# Side-chain changes in an antibody Fv against dUTP diphosphatase

The target, dUTP diphosphatase: MLIKFQRISAEAVIPSYAHPGDAGMDVFSTEEALIKAGERKNVRTGVKMEMPEGYAALVWDKSGLAAKDGIKTMAGVIDSGYRGEIVIVLVNLSQKDFEIKKGQKIAQMLIQKVERPEIEEAENLNESKRGEGGFGSTGLF

The starting antibody Fv: VH: QVQLVQSGAEVKKPGASVKVSCKAFGYTSDEYIIHWVRQAPGQGLEWVGWIITIYGMTNYAQKFQGRVTMTRDTSISTAYMELSRLRSDDTAVYYCAREDLQRLSLDIWGQGTMVTVSS VL: DIQMTQSPSSVSASVGDRVTIACRASESVYKLLNWYQQRPGKAPQLLIYAADNLESGVPSRFSGSGSGTDFTLTINSLQPEDFATYYCQQSYDPNWTFGGGTKLEIK

The two are predicted to dock like this:
Amino acid sequence: MLIKFQRISAEAVIPSYAHPGDAGMDVFSTEEALIKAGERKNVRTGVKMEMPEGYAALVWDKSGLAAKDGIKTMAGVIDSGYRGEIVIVLVNLSQKDFEIKKGQKIAQMLIQKVERPEIEEAENLNESKRGEGGFGSTGLF
Amino acid sequence: QVQLVQSGAEVKKPGASVKVSCKAFGYTSDEYIIHWVRQAPGQGLEWVGWIITIYGMTNYAQKFQGRVTMTRDTSISTAYMELSRLRSDDTAVYYCAREDLQRLSLDIWGQGTMVTVSS
Amino acid sequence: DIQMTQSPSSVSASVGDRVTIACRASESVYKLLNWYQQRPGKAPQLLIYAADNLESGVPSRFSGSGSGTDFTLTINSLQPEDFATYYCQQSYDPNWTFGGGTKLEIK
Repeated sequence: MLIKFQRISAEAVIPSYAHPGDAGMDVFSTEEALIKAGERKNVRTGVKMEMPEGYAALVWDKSGLAAKDGIKTMAGVIDSGYRGEIVIVLVNLSQKDFEIKKGQKIAQMLIQKVERPEIEEAENLNESKRGEGGFGSTGLF
Repeated sequence: QVQLVQSGAEVKKPGASVKVSCKAFGYTSDEYIIHWVRQAPGQGLEWVGWIITIYGMTNYAQKFQGRVTMTRDTSISTAYMELSRLRSDDTAVYYCAREDLQRLSLDIWGQGTMVTVSS
Repeated sequence: DIQMTQSPSSVSASVGDRVTIACRASESVYKLLNWYQQRPGKAPQLLIYAADNLESGVPSRFSGSGSGTDFTLTINSLQPEDFATYYCQQSYDPNWTFGGGTKLEIK
């Protein structure tokens, strides 16, 4: 499978996997930005992406930014048909202003195969071993 | 079939406060952003602010700082906007709208709530 | 705050005409610019996002263009249902702002 990125800013950094076996690729800011305490900011990456139909890109926190600096991504699903610039929505949950530097890793992105099943409303569902025991219950049927 | 349903019209006297509600149906994600936008009769759209519902974090237009408070109750999927010290020029339709986090736009709008401030 | 200036404030045109509406930002918003249509007595509806992407269900006679500070909404072959007010809006700055609106009247 091949994912294509296009720079729309000459200095944009193409997303990449830091280490073999990494589940997520690093996503980089193309700009300097200040995220004030309690503020949300739309941070540009300077790239567009193409991926095969049947896939989505899932935007996830960089754990260092989340754990150490209180910087959280808003959960984002990037559809395979989206061709706008990838923009990372960041929220500063800390009480201190946070500065983003040009070229800084600001999120990670997972490429996920997704299904688009037909959806049907039913009056009854098949019985299973779990039965009606969702949310940590186990049951018969 | 996501819908935002707002509370009904309000008539208030100058100096009072009003609280408008905005309940989400058909979409129950806790990670969404609700914007409030108002429109005085015959006038354009004016952004009031937003609330990130899961965190309760807000950002208000400078014009409304100190007079507006946006809150939410996630247990009933409802956002609120309260405007205090009402003046006659606060007479407007107040809309809530949901932000699409991919498109960074307001894709779902409530029906609007008319707030009339008169003596 | 980033100021959004629309021109003209109103325009009168006939069915079948090509209409162009301009929107200027006081500083670059890149392509983070949306267009909304508001029919009389109704809530606004998203028309175009990210400067030039049509929202689902929007007729192809609508198009958007521009980046940075200068943006254009174009309606080709104007239809009677296009009688409405059009607003641009930037989503780059945390403080979102709307243009003043352009009222389109069908003569």

Residues are numbered sequentially along each chain, not by an antibody scheme. All structures and binding effects here are computed predictions rather than measurements.

The site spans strands and loops. The heavy chain covers the target's hydrophobic Met74, Val87, Val91 and Leu93, and heavy-chain Glu99 forms a salt bridge with target Arg40. The light chain meets the target's polar Glu31, Asn42 and Arg44, and both chains reach target Tyr82. Each round makes one change to the running best, initially the starting design.

## Round 1: light-chain tyrosine 30 to arginine

Does this variant bind more tightly than the running best? No, predicted binding is far weaker. In CDR-L1, Tyr30 lies against target Arg44, whereas the arginine cannot be placed reliably. Repulsion between the positive charges may contribute, as may loss of the ring.

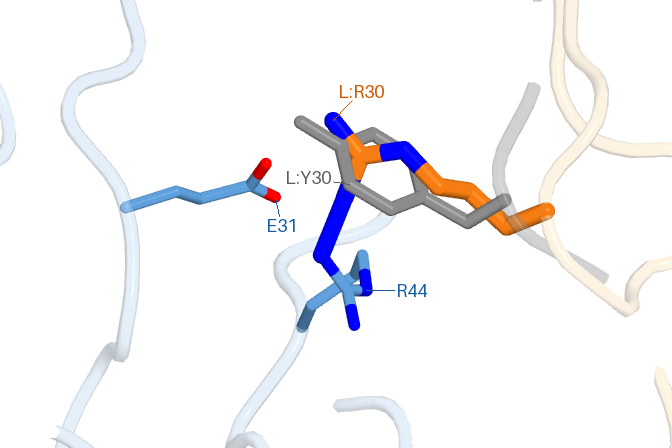
Light-chain tyrosine 30 to arginine, with the old side chain gray, the new one orange, and target Glu31 and Arg44 blue. The close-ups each come from a single predicted structure, whose polar contacts are dashed; a bond that most other predictions lack is treated as absent in the text.

## Round 2: light-chain tyrosine 30 to glutamine

How would glutamine here change the interaction? It is predicted to weaken it greatly. The model finds no settled position for glutamine in place of the ring on target Arg44. Since glutamine is neutral, repulsion alone cannot explain this position's sensitivity.

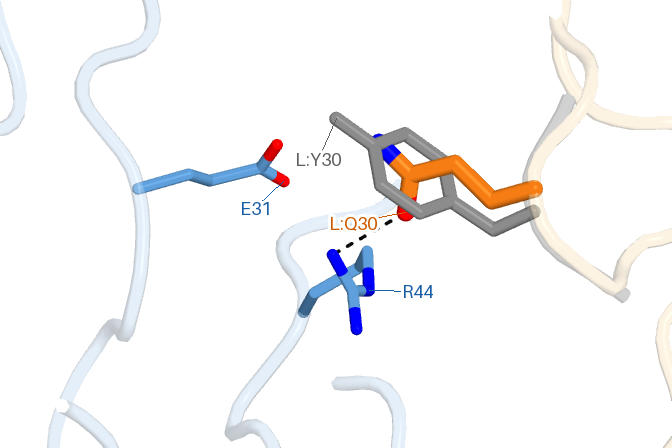
Light-chain tyrosine 30 to glutamine, with target Glu31 and Arg44.

## Round 3: light-chain tyrosine 30 to aspartate

Does aspartate here hurt or help? It hurts predicted binding badly. Aspartate could in principle pair with target Arg44, yet its placement is also uncertain. Opposite charge seems no substitute for a broad ring against arginine's flat guanidinium group.

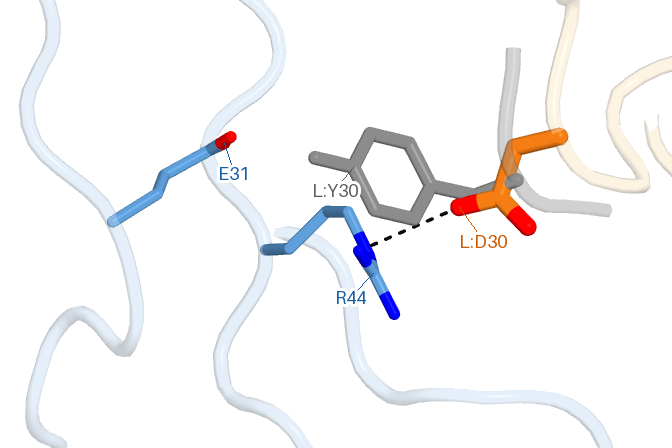
Light-chain tyrosine 30 to aspartate, with target Glu31 and Arg44.

## Round 4: heavy-chain tyrosine 55 to isoleucine

Is this a stronger binder, a weaker one, or no different? A weaker one, by prediction. In CDR-H2, Tyr55 rests on target Leu93, while isoleucine only grazes target Val91 and Leu93. Contacts elsewhere are both gained and lost, but the shorter side chain probably lacks the reach to cover this patch.

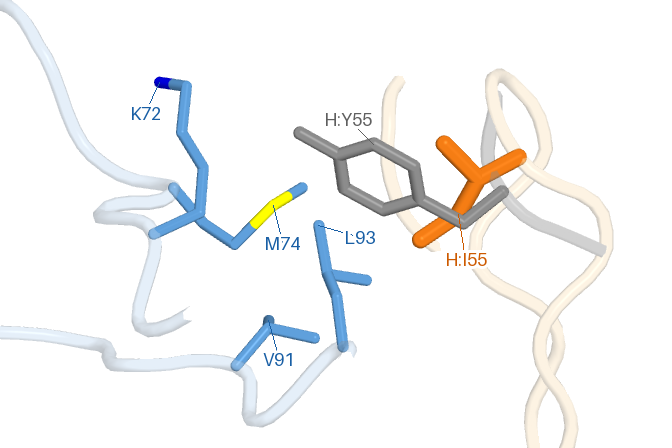
Heavy-chain tyrosine 55 to isoleucine, with target Lys72, Met74, Val91 and Leu93.

## Round 5: light-chain tyrosine 30 to histidine

What does histidine here do to complex formation? It is predicted to leave it about the same, so Tyr30 stays. Histidine keeps the contact with target Arg44 and adds a hydrogen bond to it. Set beside the earlier replacements, this suggests that a flat aromatic ring is what matters.

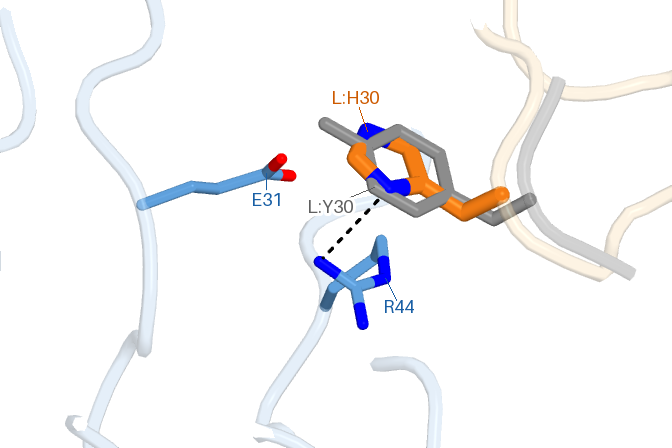
Light-chain tyrosine 30 to histidine, with target Glu31 and Arg44.

## Round 6: heavy-chain glutamine 102 to tryptophan

Is tryptophan at this CDR-H3 position bad news? Yes, very bad for predicted binding. Gln102 hydrogen-bonds to target Asp79 and leans on target Tyr82. Tryptophan instead meets target Val77 and Ile78, with a hydrogen bond to the Val77 backbone. Light-chain Tyr92 and Pro94 lose contacts too, so the bulky ring may shift the whole fit.

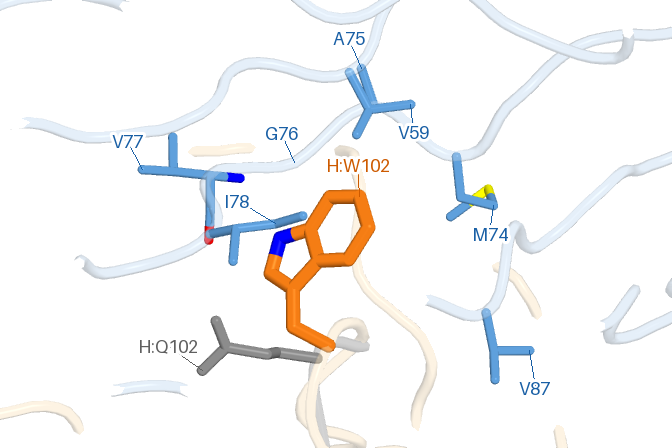
Heavy-chain glutamine 102 to tryptophan, with target residues including Gly76, Val77 and Ile78.

## Round 7: light-chain asparagine 53 to leucine

Does leucine at this CDR-L2 position make binding tighter? Yes, it is predicted to, and Leu53 is carried forward. Asparagine has no consistent target contact, while leucine brushes target Tyr82, Arg83 and Gly84. Elsewhere, heavy-chain Tyr55 gains target Val91 and light-chain Pro94 loses target Lys41. Extra nonpolar surface at the rim may help, though such light contacts explain little.

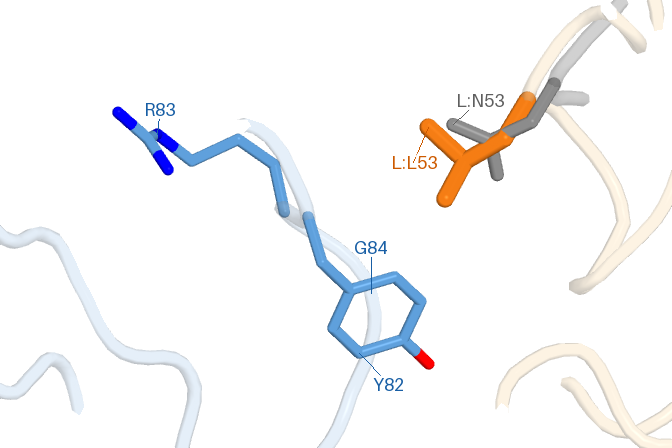
Light-chain asparagine 53 to leucine, with target Tyr82, Arg83 and Gly84.

## Round 8: light-chain tyrosine 30 to arginine

With light-chain Leu53 in place, how would this change affect the interaction? It is again expected to weaken it greatly. The ring on target Arg44 gives way to an arginine with no reliable position, as in round 1.

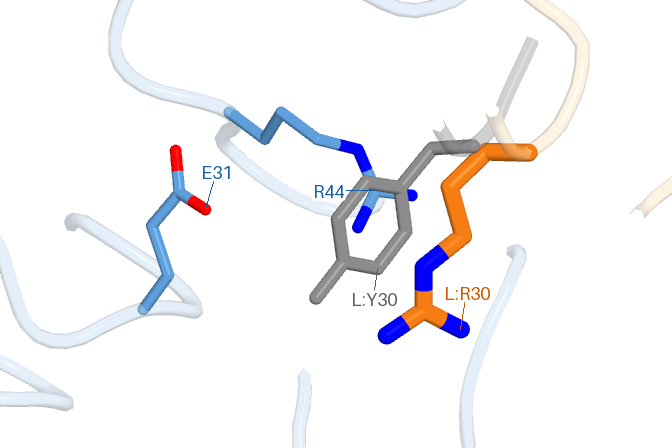
Light-chain tyrosine 30 to arginine, with target Glu31 and Arg44.

## Round 9: heavy-chain leucine 104 to asparagine

Does asparagine at this CDR-H3 position help or hurt? It hurts modelled binding. Leu104 sits against target Asn42 and Val87, and asparagine keeps only Val87. Though similar in size, a polar amide probably suits the valine's nonpolar surface less well.

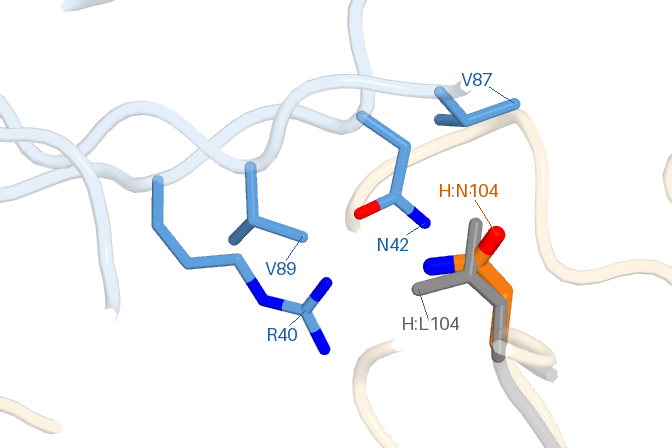
Heavy-chain leucine 104 to asparagine, with target Arg40, Asn42, Val87 and Val89.

## Round 10: heavy-chain tyrosine 55 to methionine

Stronger, weaker or unchanged: where does this variant fall? Predicted binding is weaker. Tyr55 now covers target Val91 and Leu93, but methionine holds only Leu93. As with isoleucine, hydrophobicity seems insufficient without the ring's breadth.

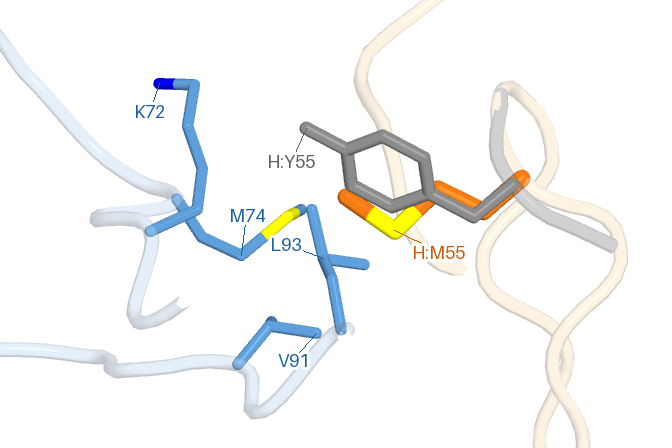
Heavy-chain tyrosine 55 to methionine, with target Lys72, Met74, Val91 and Leu93.

## Round 11: light-chain tyrosine 92 to glutamine

How does this CDR-L3 change affect complex formation? It is predicted to disfavour it. Tyr92 lies against target Glu31 and Arg44 and hydrogen-bonds to Glu31. Glutamine only skims these residues and target Lys41. A new hydrogen bond from light-chain Tyr30 to target Arg44 apparently fails to compensate.

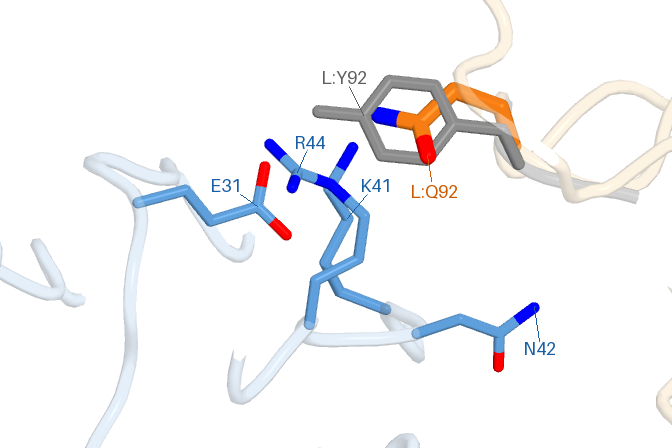
Light-chain tyrosine 92 to glutamine, with target Glu31, Lys41, Asn42 and Arg44.

## Round 12: heavy-chain glutamine 102 to valine

Is valine here bad news for binding? No, it is predicted to be good news, and Val102 joins the running best. Valine gives up the hydrogen bonds to target Asp79, keeps target Tyr82, and nestles against target Gly76 and Ile78. Light-chain Pro94 loses target Glu39. Polar groups pay to shed water, so a compact nonpolar fit may be worth more than those bonds, while avoiding tryptophan's bulk.

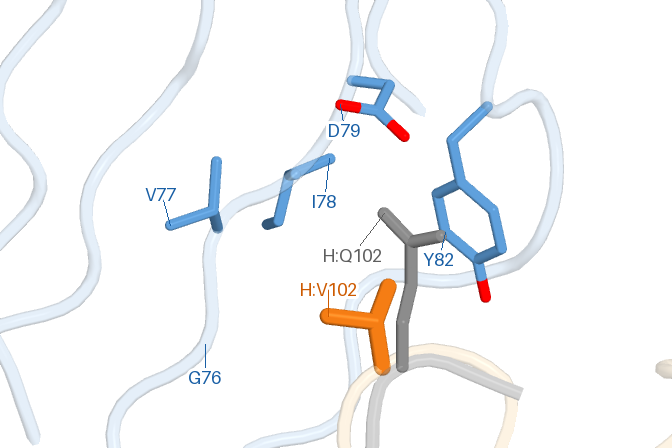
Heavy-chain glutamine 102 to valine, with target Gly76, Val77, Ile78, Asp79 and Tyr82.

## Round 13: heavy-chain leucine 101 to proline

Does this CDR-H3 variant bind more tightly? No, computed binding is essentially unchanged, and Leu101 stays. Proline trades leucine's contact with target Met74 for glancing ones with target Ala75, Val87 and Val89. Heavy-chain Arg103 gains target Tyr82 and light-chain Leu32 gains target Val87, perhaps offsetting the loss.

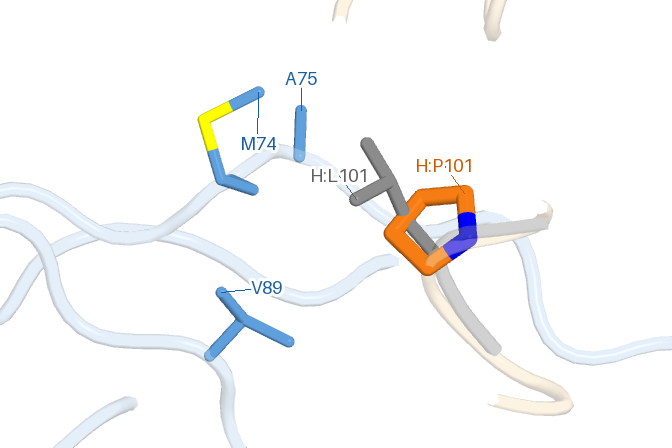
Heavy-chain leucine 101 to proline, with target Met74, Ala75 and Val89.

## Round 14: light-chain tryptophan 96 to phenylalanine

How would this CDR-L3 change alter the interaction? It is predicted to strengthen it, and Phe96 is kept. Tryptophan lightly touches target Arg40 and Asn42, and phenylalanine only Asn42. Target Arg40 gains heavy-chain Ile33 and light-chain Pro94 as partners while losing heavy-chain Ile52, and light-chain Leu32 meets target Val87. The benefit may be indirect, with the smaller ring letting its neighbours settle.

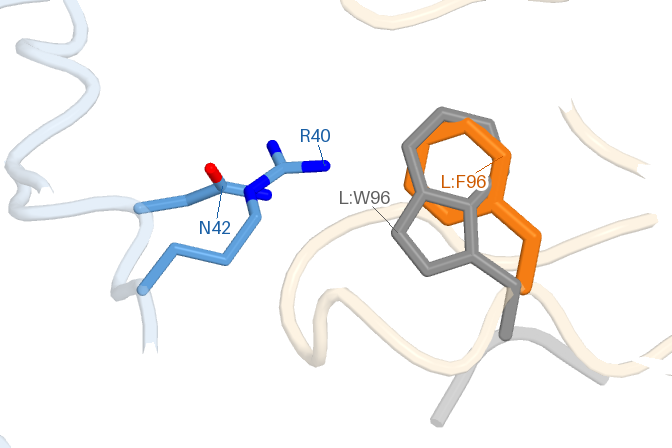
Light-chain tryptophan 96 to phenylalanine, with target Arg40 and Asn42.

## Round 15: heavy-chain leucine 104 to proline

Does proline here hurt or help? It hurts predicted binding, although heavy-chain Val102 gains target Val77. Like asparagine, proline keeps target Val87 but loses target Asn42, suggesting that leucine's value lies in spanning both.

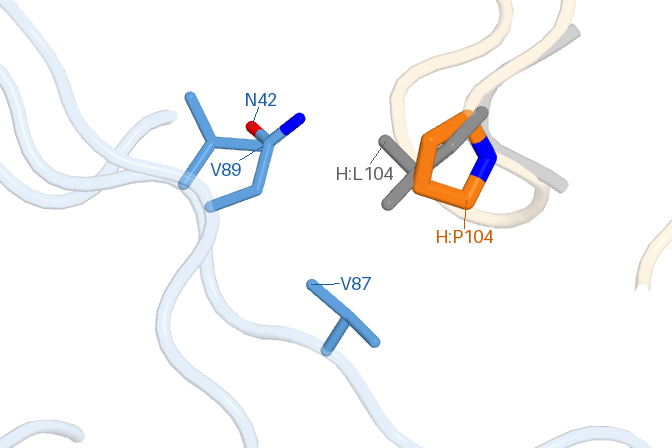
Heavy-chain leucine 104 to proline, with target Asn42, Val87 and Val89.

## Round 16: heavy-chain arginine 103 to histidine

Is this CDR-H3 variant stronger, weaker or unchanged? Predicted binding is about the same, so Arg103 stays. Both side chains rest against target Tyr82, a contact that seems not to need arginine's full charge.

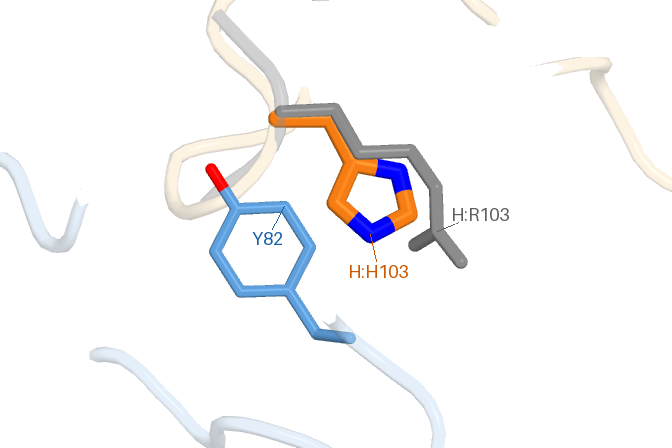
Heavy-chain arginine 103 to histidine, with target Tyr82.

## Round 17: heavy-chain tyrosine 32 to histidine

What does this CDR-H1 change mean for complex formation? It is predicted to leave it essentially unaffected, and Tyr32 stays. Tyrosine only grazes target Met74, and histidine makes no lasting target contact, so little appears to be at stake. Heavy-chain Tyr55 loses target Val91 without evident cost.

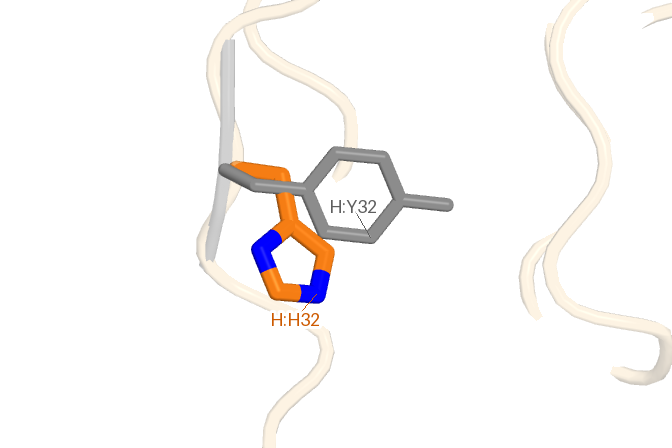
Heavy-chain tyrosine 32 to histidine, with no target residue close enough to draw.

## The overall best design

The best design combines light-chain asparagine 53 to leucine, heavy-chain glutamine 102 to valine and light-chain tryptophan 96 to phenylalanine. It is predicted to bind far better than the start, and its interface is modelled with confidence.

Its sequence: VH: QVQLVQSGAEVKKPGASVKVSCKAFGYTSDEYIIHWVRQAPGQGLEWVGWIITIYGMTNYAQKFQGRVTMTRDTSISTAYMELSRLRSDDTAVYYCAREDLVRLSLDIWGQGTMVTVSS VL: DIQMTQSPSSVSASVGDRVTIACRASESVYKLLNWYQQRPGKAPQLLIYAADLLESGVPSRFSGSGSGTDFTLTINSLQPEDFATYYCQQSYDPNFTFGGGTKLEIK

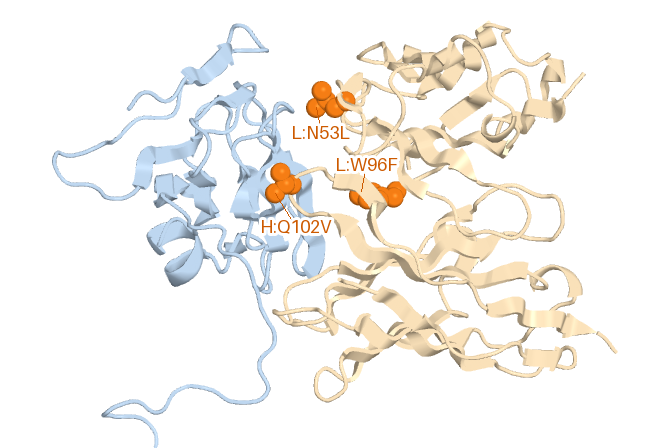
The final complex, with the target pale blue, the binder pale orange, and side chains that differ from the start as orange spheres.

## What this target wants from a binder

On the polar side of the site, the predictions favour rings against target Arg44: tyrosine or histidine at light-chain 30, and tyrosine at light-chain 92, which also hydrogen-bonds to target Glu31. On the nonpolar side, they favour matched shapes: broad heavy-chain Tyr55 over target Val91 and Leu93, compact heavy-chain Val102 against target Gly76, Ile78 and Tyr82, and heavy-chain Leu104 across target Asn42 and Val87. Where contact is light, they prefer leucine at light-chain 53 and phenylalanine at light-chain 96.

Heavy-chain Ile33, Trp50 and Glu99 surround target Arg40, and heavy-chain Ile52 and Met57 cover target Val91, though no round tests these positions. Heavy-chain 32, 101 and 103 each tolerate the one replacement tried.

The predictions argue most strongly against losing the ring at light-chain 30, even for a complementary charge, and against tryptophan at heavy-chain 102. They also disfavour isoleucine or methionine at heavy-chain 55, glutamine at light-chain 92, and asparagine or proline at heavy-chain 104.